# Mutating a helical minibinder against a VOC domain protein

The site on this VOC domain-containing protein, from the Terrabacteria group, posed a problem of mixed chemistry. Its strands and loops set hydrophobic side chains among polar and acidic ones, so a binder had to cover the former without leaving the latter buried and unpaired.

Target sequence: MNQTLEVAFLGVSDVDVSKDFYTRAGFNPDHDSVVHEGLRFVQMTPPGSGCSIAFGEGITEVVPGGAHLMLCADDITAARQHLLDAGFDVSEVDVQPWGHFVYFSDPDGNRWNVQYLPHRHTND

The starting minibinder, 92 residues long: SRAAREIAEAQHMLRFLERKIDESAGDPELQRKLRGLYEVIDGNFDEFVALVLNPAKSHRGRIKLRAFRTLLGLVVPADDVAEFYRELRARN

Co-folded model of the target and the binder:
């Protein structure tokens, strides 16, 4: 049985602040709507990803700042530079035998890393 | 075709919601929420169709349909969501 992870719900405290943050991080803002008073749904997807993040008002009980998520990139130096150019506080490249990593956090403390894994260079 | 099935699913969502809105007359709060969802899907429908019909952008169309599905699950009572998917499967 093949399964895909489709959406990860994030806890955020201010939807507009988080939407701006993830837009600057390079996520596509696929959807942003207020369904009714107390329910706003934002879905954002990194280019090339089949998985999205979602956040909003009234859509989850996940506590703001509780997520730890990971992206893969083909060019970690370019990925880091894009985040720096967007004004993010981004770690230096952490070079390990099995991969290269950079780290950043969103406004609520949701933690992200971006990794490059040399052995996985041509896979879907 | 896949695009045709995806468009049909969203059209069915709109018809399903119209029916559930009518059935919810005795529950004004639920009815208001269902109308809100209907307006969101209806208001995004043309953009959704344009995405699924464009081969270069059809992935984004699938992501848009997923947003509609997620909203359906957030707004519509669980028994009614189960009913929606039973109806959708029966159309296959």
């Amino acid at each position: 049985m093949n399964q895909t992870l489709e959406v990860a719900f994030l806890g955020v405290s201010d939807v507009d602040v988080s939407k701006d943050f993830y837009t600057r991080a390079g996520f596509n803002p696929d959807h942003d709507s207020v369904v009714h008073e107390g329910l706003r749904f934002v879905q954002m997807t990194p280019p090339g990803s089949g998985c999205s993040i979602a956040f909003g008002e009234g859509i989850t009980e996940v506590v703001p700042g509780g997520a730890h998520l990971m992206l893969c990139a083909d060019d970690i130096t370019a990925a880091r530079q894009h985040l720096l150019d967007a004004g993010f506080d981004v770690s230096e490249v952490d070079v390990q035998p099995w991969g290269h990593f950079v780290y950043f956090s969103d406004p609520d403390g949701n933690r992200w890393n971006v990794q490059y894994l040399p052995h996985r260079h041509t896979n879907d | 075709s896949r695009a045709a099935r995806e468009i049909a699913e969203a059209q069915h969502m709109l018809r399903f919601l119209e029916r559930k809105i009518d059935e919810s007359a005795g529950d004004p709060e639920l009815q208001r929420k269902l109308r809100g969802l209907y307006e969101v899907i209806d208001g995004n429908f043309d953009e959704f169709v344009a995405l699924v019909l464009n081969p270069a952008k059809s992935h984004r169309g699938r992501i848009k349909l997923r947003a509609f599905r997620t909203l359906l699950g957030l707004v519509v009572p669980a028994d009614d969501v189960a009913e929606f998917y039973r109806e959708l499967r029966a159309r296959n």

All structures and outcomes described here were computed rather than measured. Each mutant was made from the best design so far, the incumbent. Residues belong to the binder unless identified as the target's.

1. K33→L/G36→K/L71→I altered two helices. In helix 2, K33 had rested against target H36 and G36 had grazed target V35; in helix 3, L71 had contacted target H31, V35 and F41. The mutant was far inferior by the score. No reliable pose emerged, leaving the cause unclear.

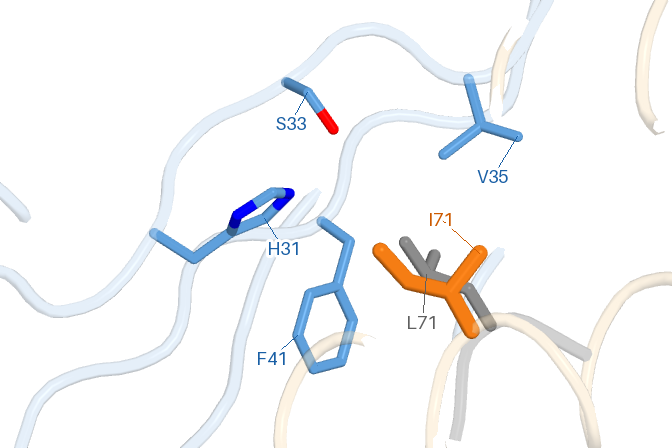
L71→I near target H31, S33, V35 and F41, with the old side chain gray, the new one orange and target residues blue. In every panel, a dashed line is a polar contact in that particular model; the discussion ignores those that don't recur across predictions.

2. H59→L/K64→L/L74→Y replaced residues hydrogen-bonded to the backbone of target S49 and D30, respectively, and a leucine touching target I59. The combination was predicted to destabilize the complex. Y74 reached target F9 and bonded to the backbone of target I59, but the new leucines merely lay against target G48 and D30. Packing lost at V40 and L71 may have helped outweigh the gains.

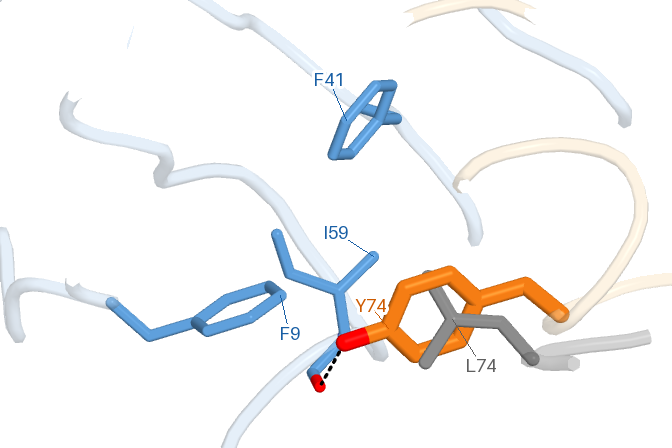
L74→Y with target F9, F41 and I59.

3. K33→R/K64→L/L71→I changed the lysines contacting target H36 and D30, and the leucine against target H31, V35 and F41. Superior by the score, this mutant became the incumbent. R33 kept its partner, L64 met target H31, and I71 retained target V35 and F41, while T70 and L74 both reached target F9. Helix 3 perhaps sat better, though no single mutation could be credited.

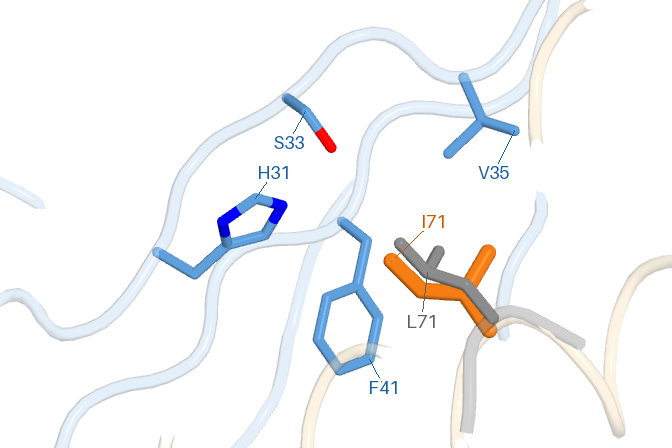
L71→I among target H31, S33, V35 and F41.

4. V40→H/R66→L/I71→Y replaced two hydrophobic neighbours of target V35, along with an arginine that made a salt bridge to target E6 and hydrogen bonds to target G50 and S52. Severe destabilization was predicted, and the binder could not be placed confidently. Leucine cannot make those polar bonds, and the new rings may have crowded the hydrophobic patch.

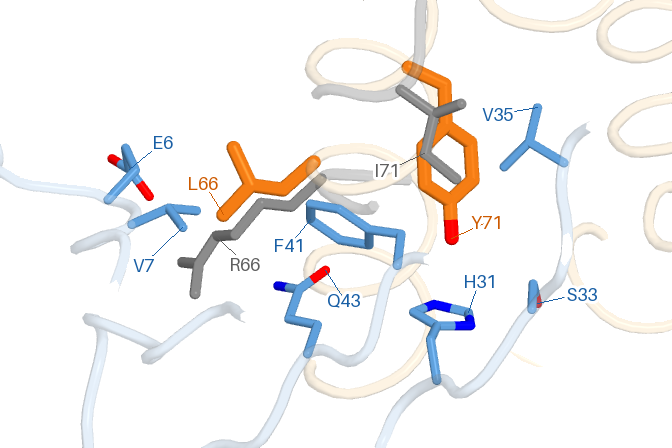
R66→L/I71→Y with target E6, V7, V35 and F41.

5. A67→H enlarged a helix 3 residue whose methyl group lay against target H31. This mutation alone was predicted to destabilize the complex greatly. There was no dependable pose to inspect, but the helix probably approached the strands too closely to admit a ring.

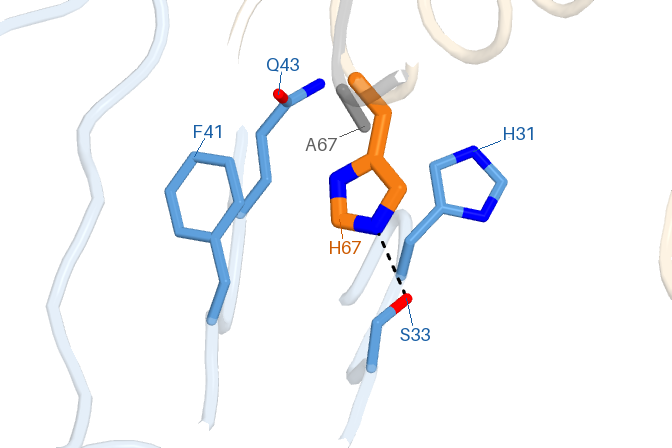
A67→H beside target H31, S33, F41 and Q43.

6. In R32→N/I63→Y/R66→K, the old residues had respectively skirted target H36 and E37, contacted target D30 and Q43, and paired with target E6. The mutations were predicted to stabilize the complex and were carried forward. K66 preserved the salt bridge and hydrogen bonds, Y63 reached target T45, and the A67 backbone bonded to target Q43. A closer fit of this polar stretch plausibly helped.

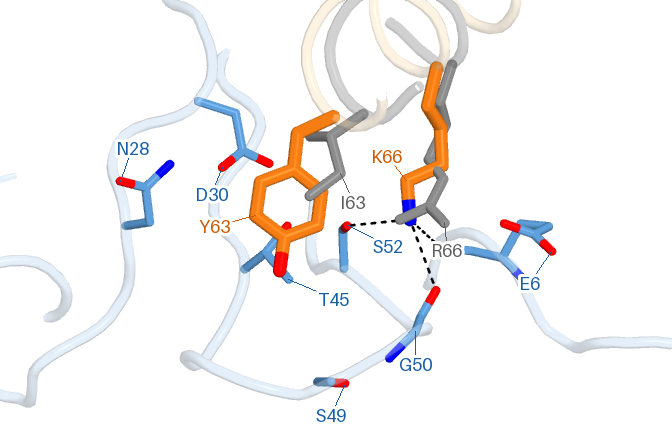
R66→K/I63→Y with target E6, D30, T45, G50 and S52.

7. R33→T/G36→W/V75→S changed the arginine against target H36 and two residues at the fringe of target V35. By the score, the result was much inferior. With no trustworthy pose, crowding by tryptophan and lost packing at the other positions remained conjectures.

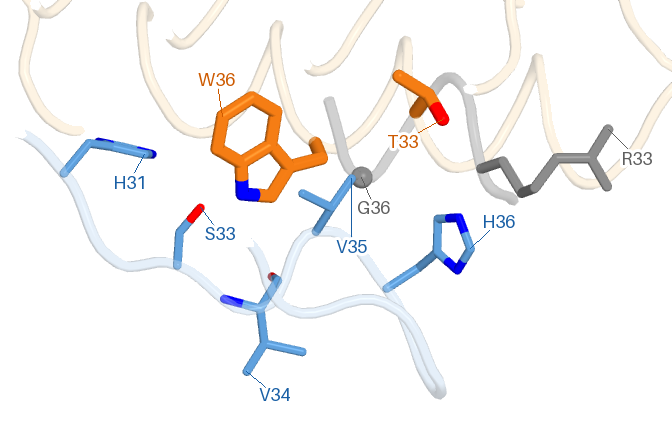
G36→W/R33→T near target S33, V34, V35 and H36.

8. H59→R replaced a helix 3 histidine that by then had no consistent target contact. The score was essentially unchanged, and the incumbent stayed. The arginine only brushed target G48, apparently too peripheral to matter.

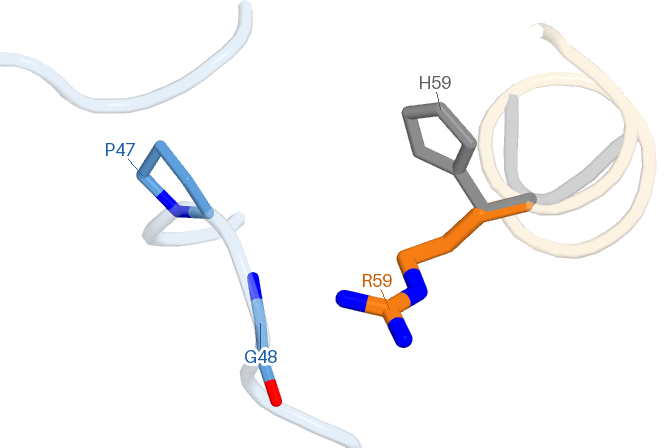
H59→R beside target P47 and G48.

9. G36→L/L64→Y/I71→Y added bulk at the glycine near target V35, the leucine on target H31, and the isoleucine on target V35 and F41. The set was predicted to destabilize the complex sharply. No convincing pose was found; the larger side chains may have held the helices off the strands.

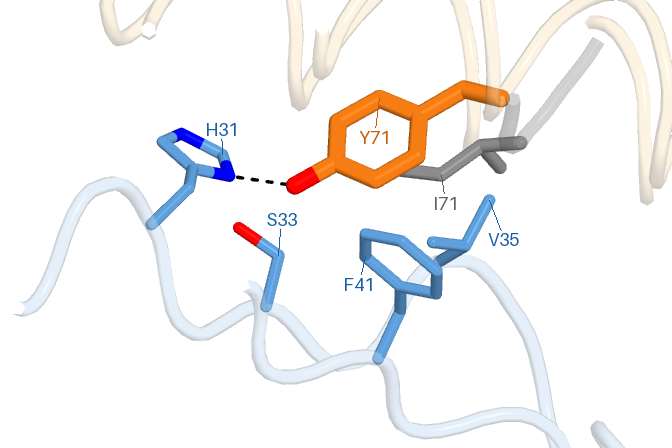
I71→Y with target H31, S33, V35 and F41.

10. Y63→W/L64→F/I71→M ran along helix 3, where Y63 had covered target D30 and T45, L64 target H31, and I71 target V35 and F41. This mutant was inferior by the score. W63 extended to target N28 and P47, and M71 to target H31, but T70 lost target F9. The extra contacts perhaps came at the expense of helix seating.

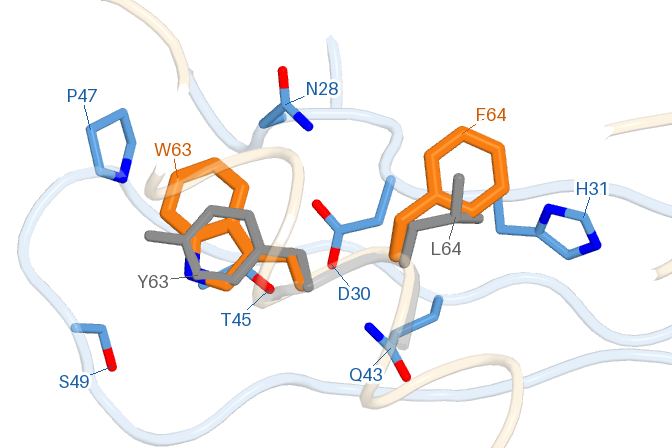
Y63→W/L64→F with target N28, D30, H31, T45 and P47.

11. Y63→N put a small amide in place of the ring lying on target D30 and T45. It was predicted to stabilize the complex, giving a new incumbent. N63 kept both contacts and the backbone hydrogen bond to target Q43, against which A67 now also packed. The ring was evidently dispensable, and a compact polar group may have suited these polar neighbours better.

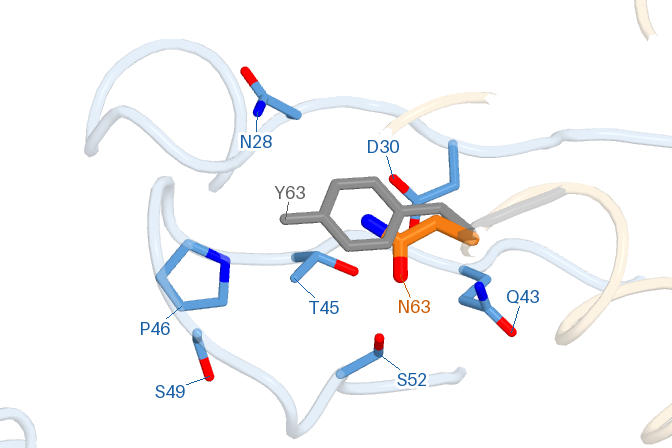
Y63→N among target N28, D30, Q43 and T45.

12. N44→L/L74→I/V75→F changed a marginal neighbour of target H31, the leucine on target F9, F41 and I59, and a valine grazing target V35, H36 and L39. The score placed it below the incumbent. F75 packed against target V35, L39 and I59, but I74 lost target I59 and R33 moved from target H36 to L39. The new ring apparently did not repay those losses.

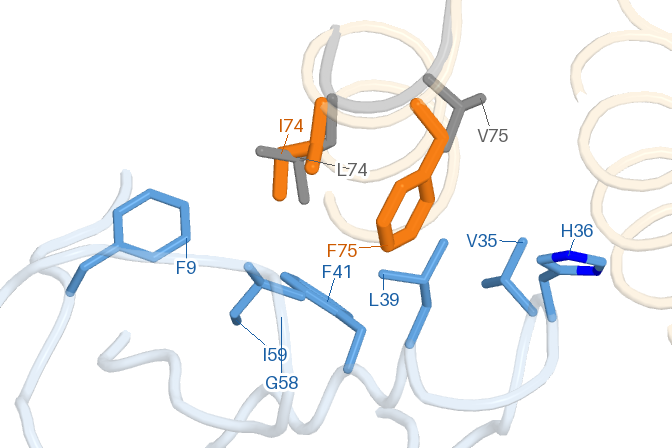
L74→I/V75→F with target F9, V35, L39, F41 and I59.

13. K66→W/A67→Y/T70→F placed aromatics where K66 had paired with target E6, A67 had met target H31 and Q43, and T70 had touched target F9 and F41. The predicted destabilization was large. All three rings reached target F41, but the salt bridge vanished and N63 left target D30 and T45. Aromatic packing seemed a poor substitute for the original polar network.

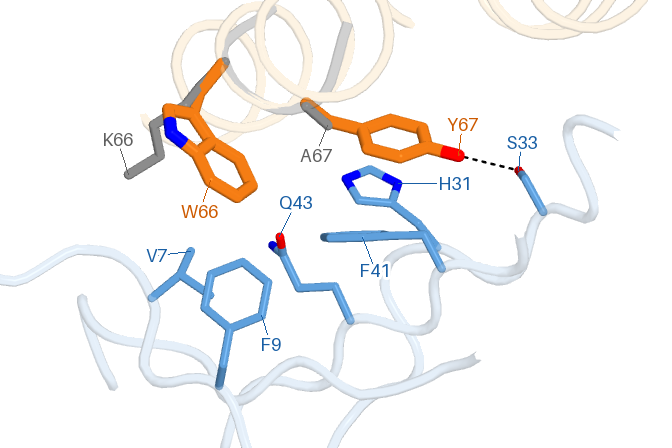
K66→W/A67→Y near target V7, H31, S33 and F41, with the old binder superposed on the new pose.

14. L72→F altered a helix 3 residue with no persistent target partner. Predicted stability hardly moved, and the mutation was not kept. Phenylalanine found no partner either, presumably because this position lay outside the binding face.

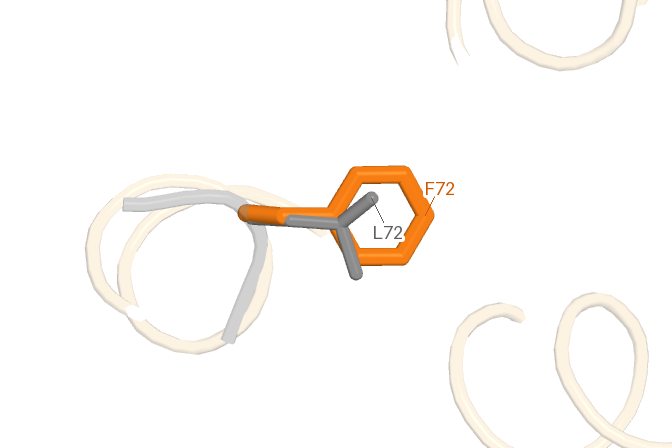
L72→F, with no target residue close enough to draw.

15. R33→E/L37→V/K66→E reversed the charges facing target H36 and E6 and shortened a leucine just reaching target V35. The mutant proved far inferior by the score. E33 and V37 kept their neighbours, but E66 lost the lysine's hydrogen bonds and set its carboxylate beside target E6. Repulsion was the likeliest cause, although this mutation was not tested alone.

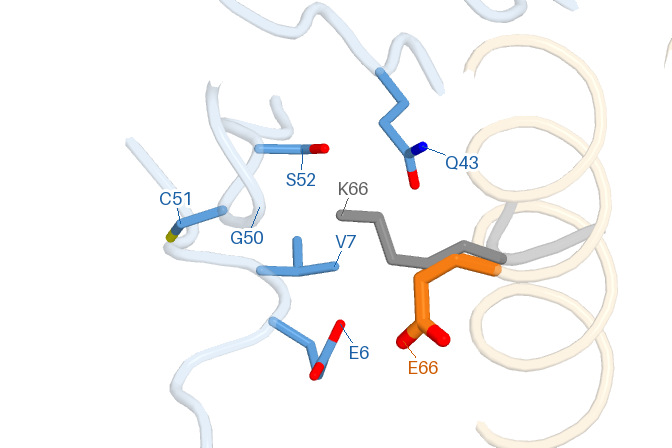
K66→E with target E6, V7, G50 and S52.

16. R33→G/K66→E/A67→R changed the partner of target H36, the lysine paired with target E6, and the alanine against target H31 and Q43. Together they were predicted to destabilize the complex severely. The pose was uncertain, but repulsion at 66, crowding at 67 and a helix loosened by glycine were all plausible.

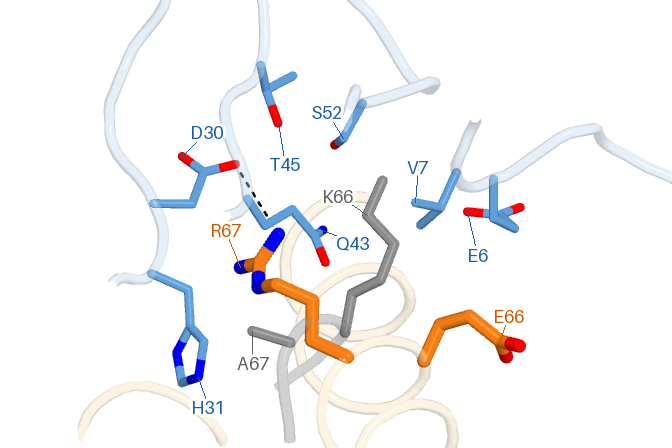
A67→R/K66→E near target E6, D30, H31 and Q43.

17. N32→R/H59→R/L72→F combined a residue skimming target H36 with two that lacked stable contacts. The score was about level, so the incumbent remained. Both arginines touched the target only lightly, and F72 stayed unengaged. L74 lost target F9, suggesting some tolerance in that contact.

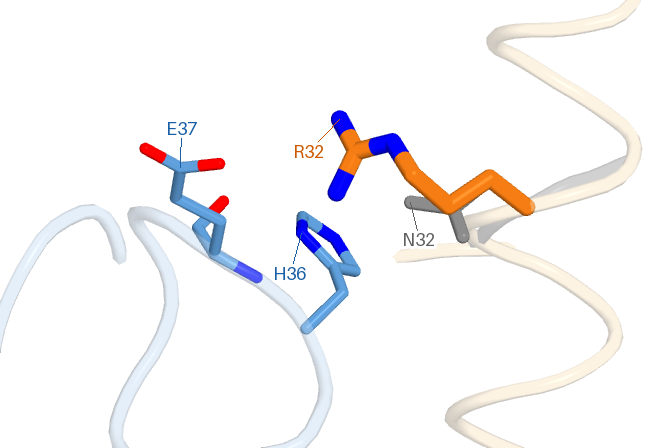
N32→R beside target H36 and E37.

18. G36→W/N44→M/L74→P replaced glancing neighbours of target V35 and H31, plus the leucine on target F9, F41 and I59. By the score it was greatly inferior. W36 lay along target S33, V34 and V35, but V40 and I71 lost target V35, and P74 kept only target I59. Tryptophan may have displaced useful packing while proline distorted helix 3.

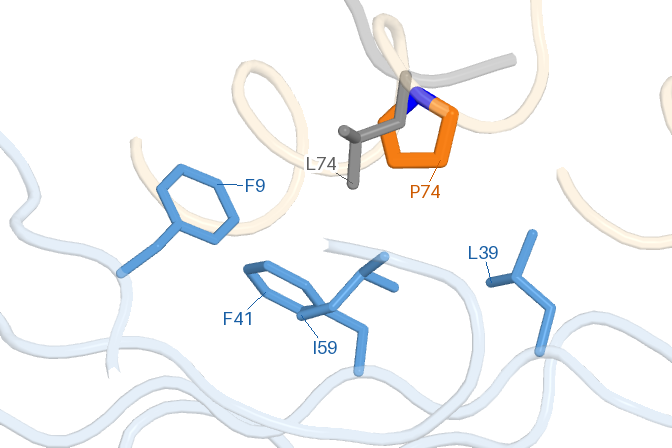
L74→P with target F9, L39, F41 and I59.

19. In V40→M/A67→Q/T70→V, the valine had contacted target S33 and V35, the alanine target H31 and Q43, and the threonine target F9 and F41. Strong destabilization was predicted. The binder shifted: M40 reached target H31, Q67 met target F41, V70 disengaged, and N63 lost its contacts. Bulk at 67 again seemed a likely contributor.

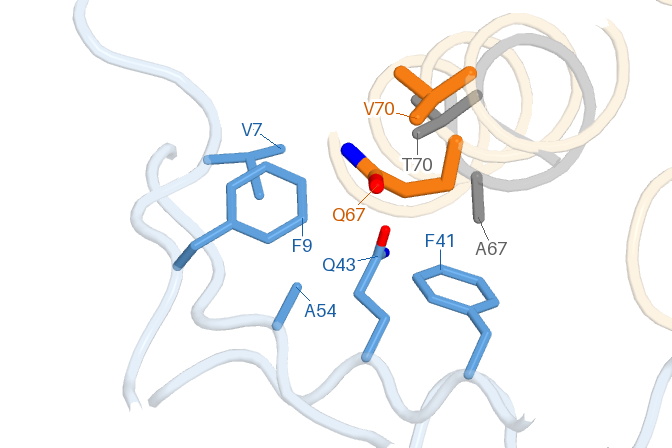
A67→Q/T70→V near target V7, F9, F41 and Q43, with the old binder superposed on the new pose.

The best design was mutant 11, far superior to the start by the score and with a confidently predicted interface. It carried R32→N/K33→R/I63→N/K64→L/R66→K/L71→I.

Final sequence: SRAAREIAEAQHMLRFLERKIDESAGDPELQNRLRGLYEVIDGNFDEFVALVLNPAKSHRGRNLLKAFRTILGLVVPADDVAEFYRELRARN

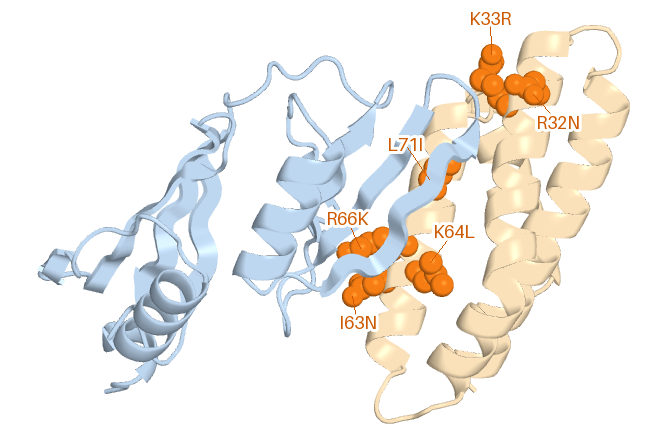
The final complex, with the target pale blue, the binder pale orange and side chains that differ from the start as orange spheres.

The predictions favored a binder that laid helix 3 closely across the strands. Its polar stretch called for a positive side chain at 66, pairing with target E6 and hydrogen-bonding to target G50 and S52, and a compact residue such as asparagine at 63, over target D30 and T45. Alanine was preferred at 67, where every mutant with a larger residue fared far worse.

Moderately sized side chains supplied most of the remaining modelled packing: L64 on target H31, and T70, I71 and L74 across the patch formed by target F9, V35, F41 and I59. From helix 2, V40 covered target S33 and V35, and R33 met target H36. Mutations at 59 and 72 offered no gain. The predictions argued most directly against bulk at 67 and, from combined mutations only, against losing the positive charge at 66, enlarging G36, or placing tyrosine at 71 or proline at 74.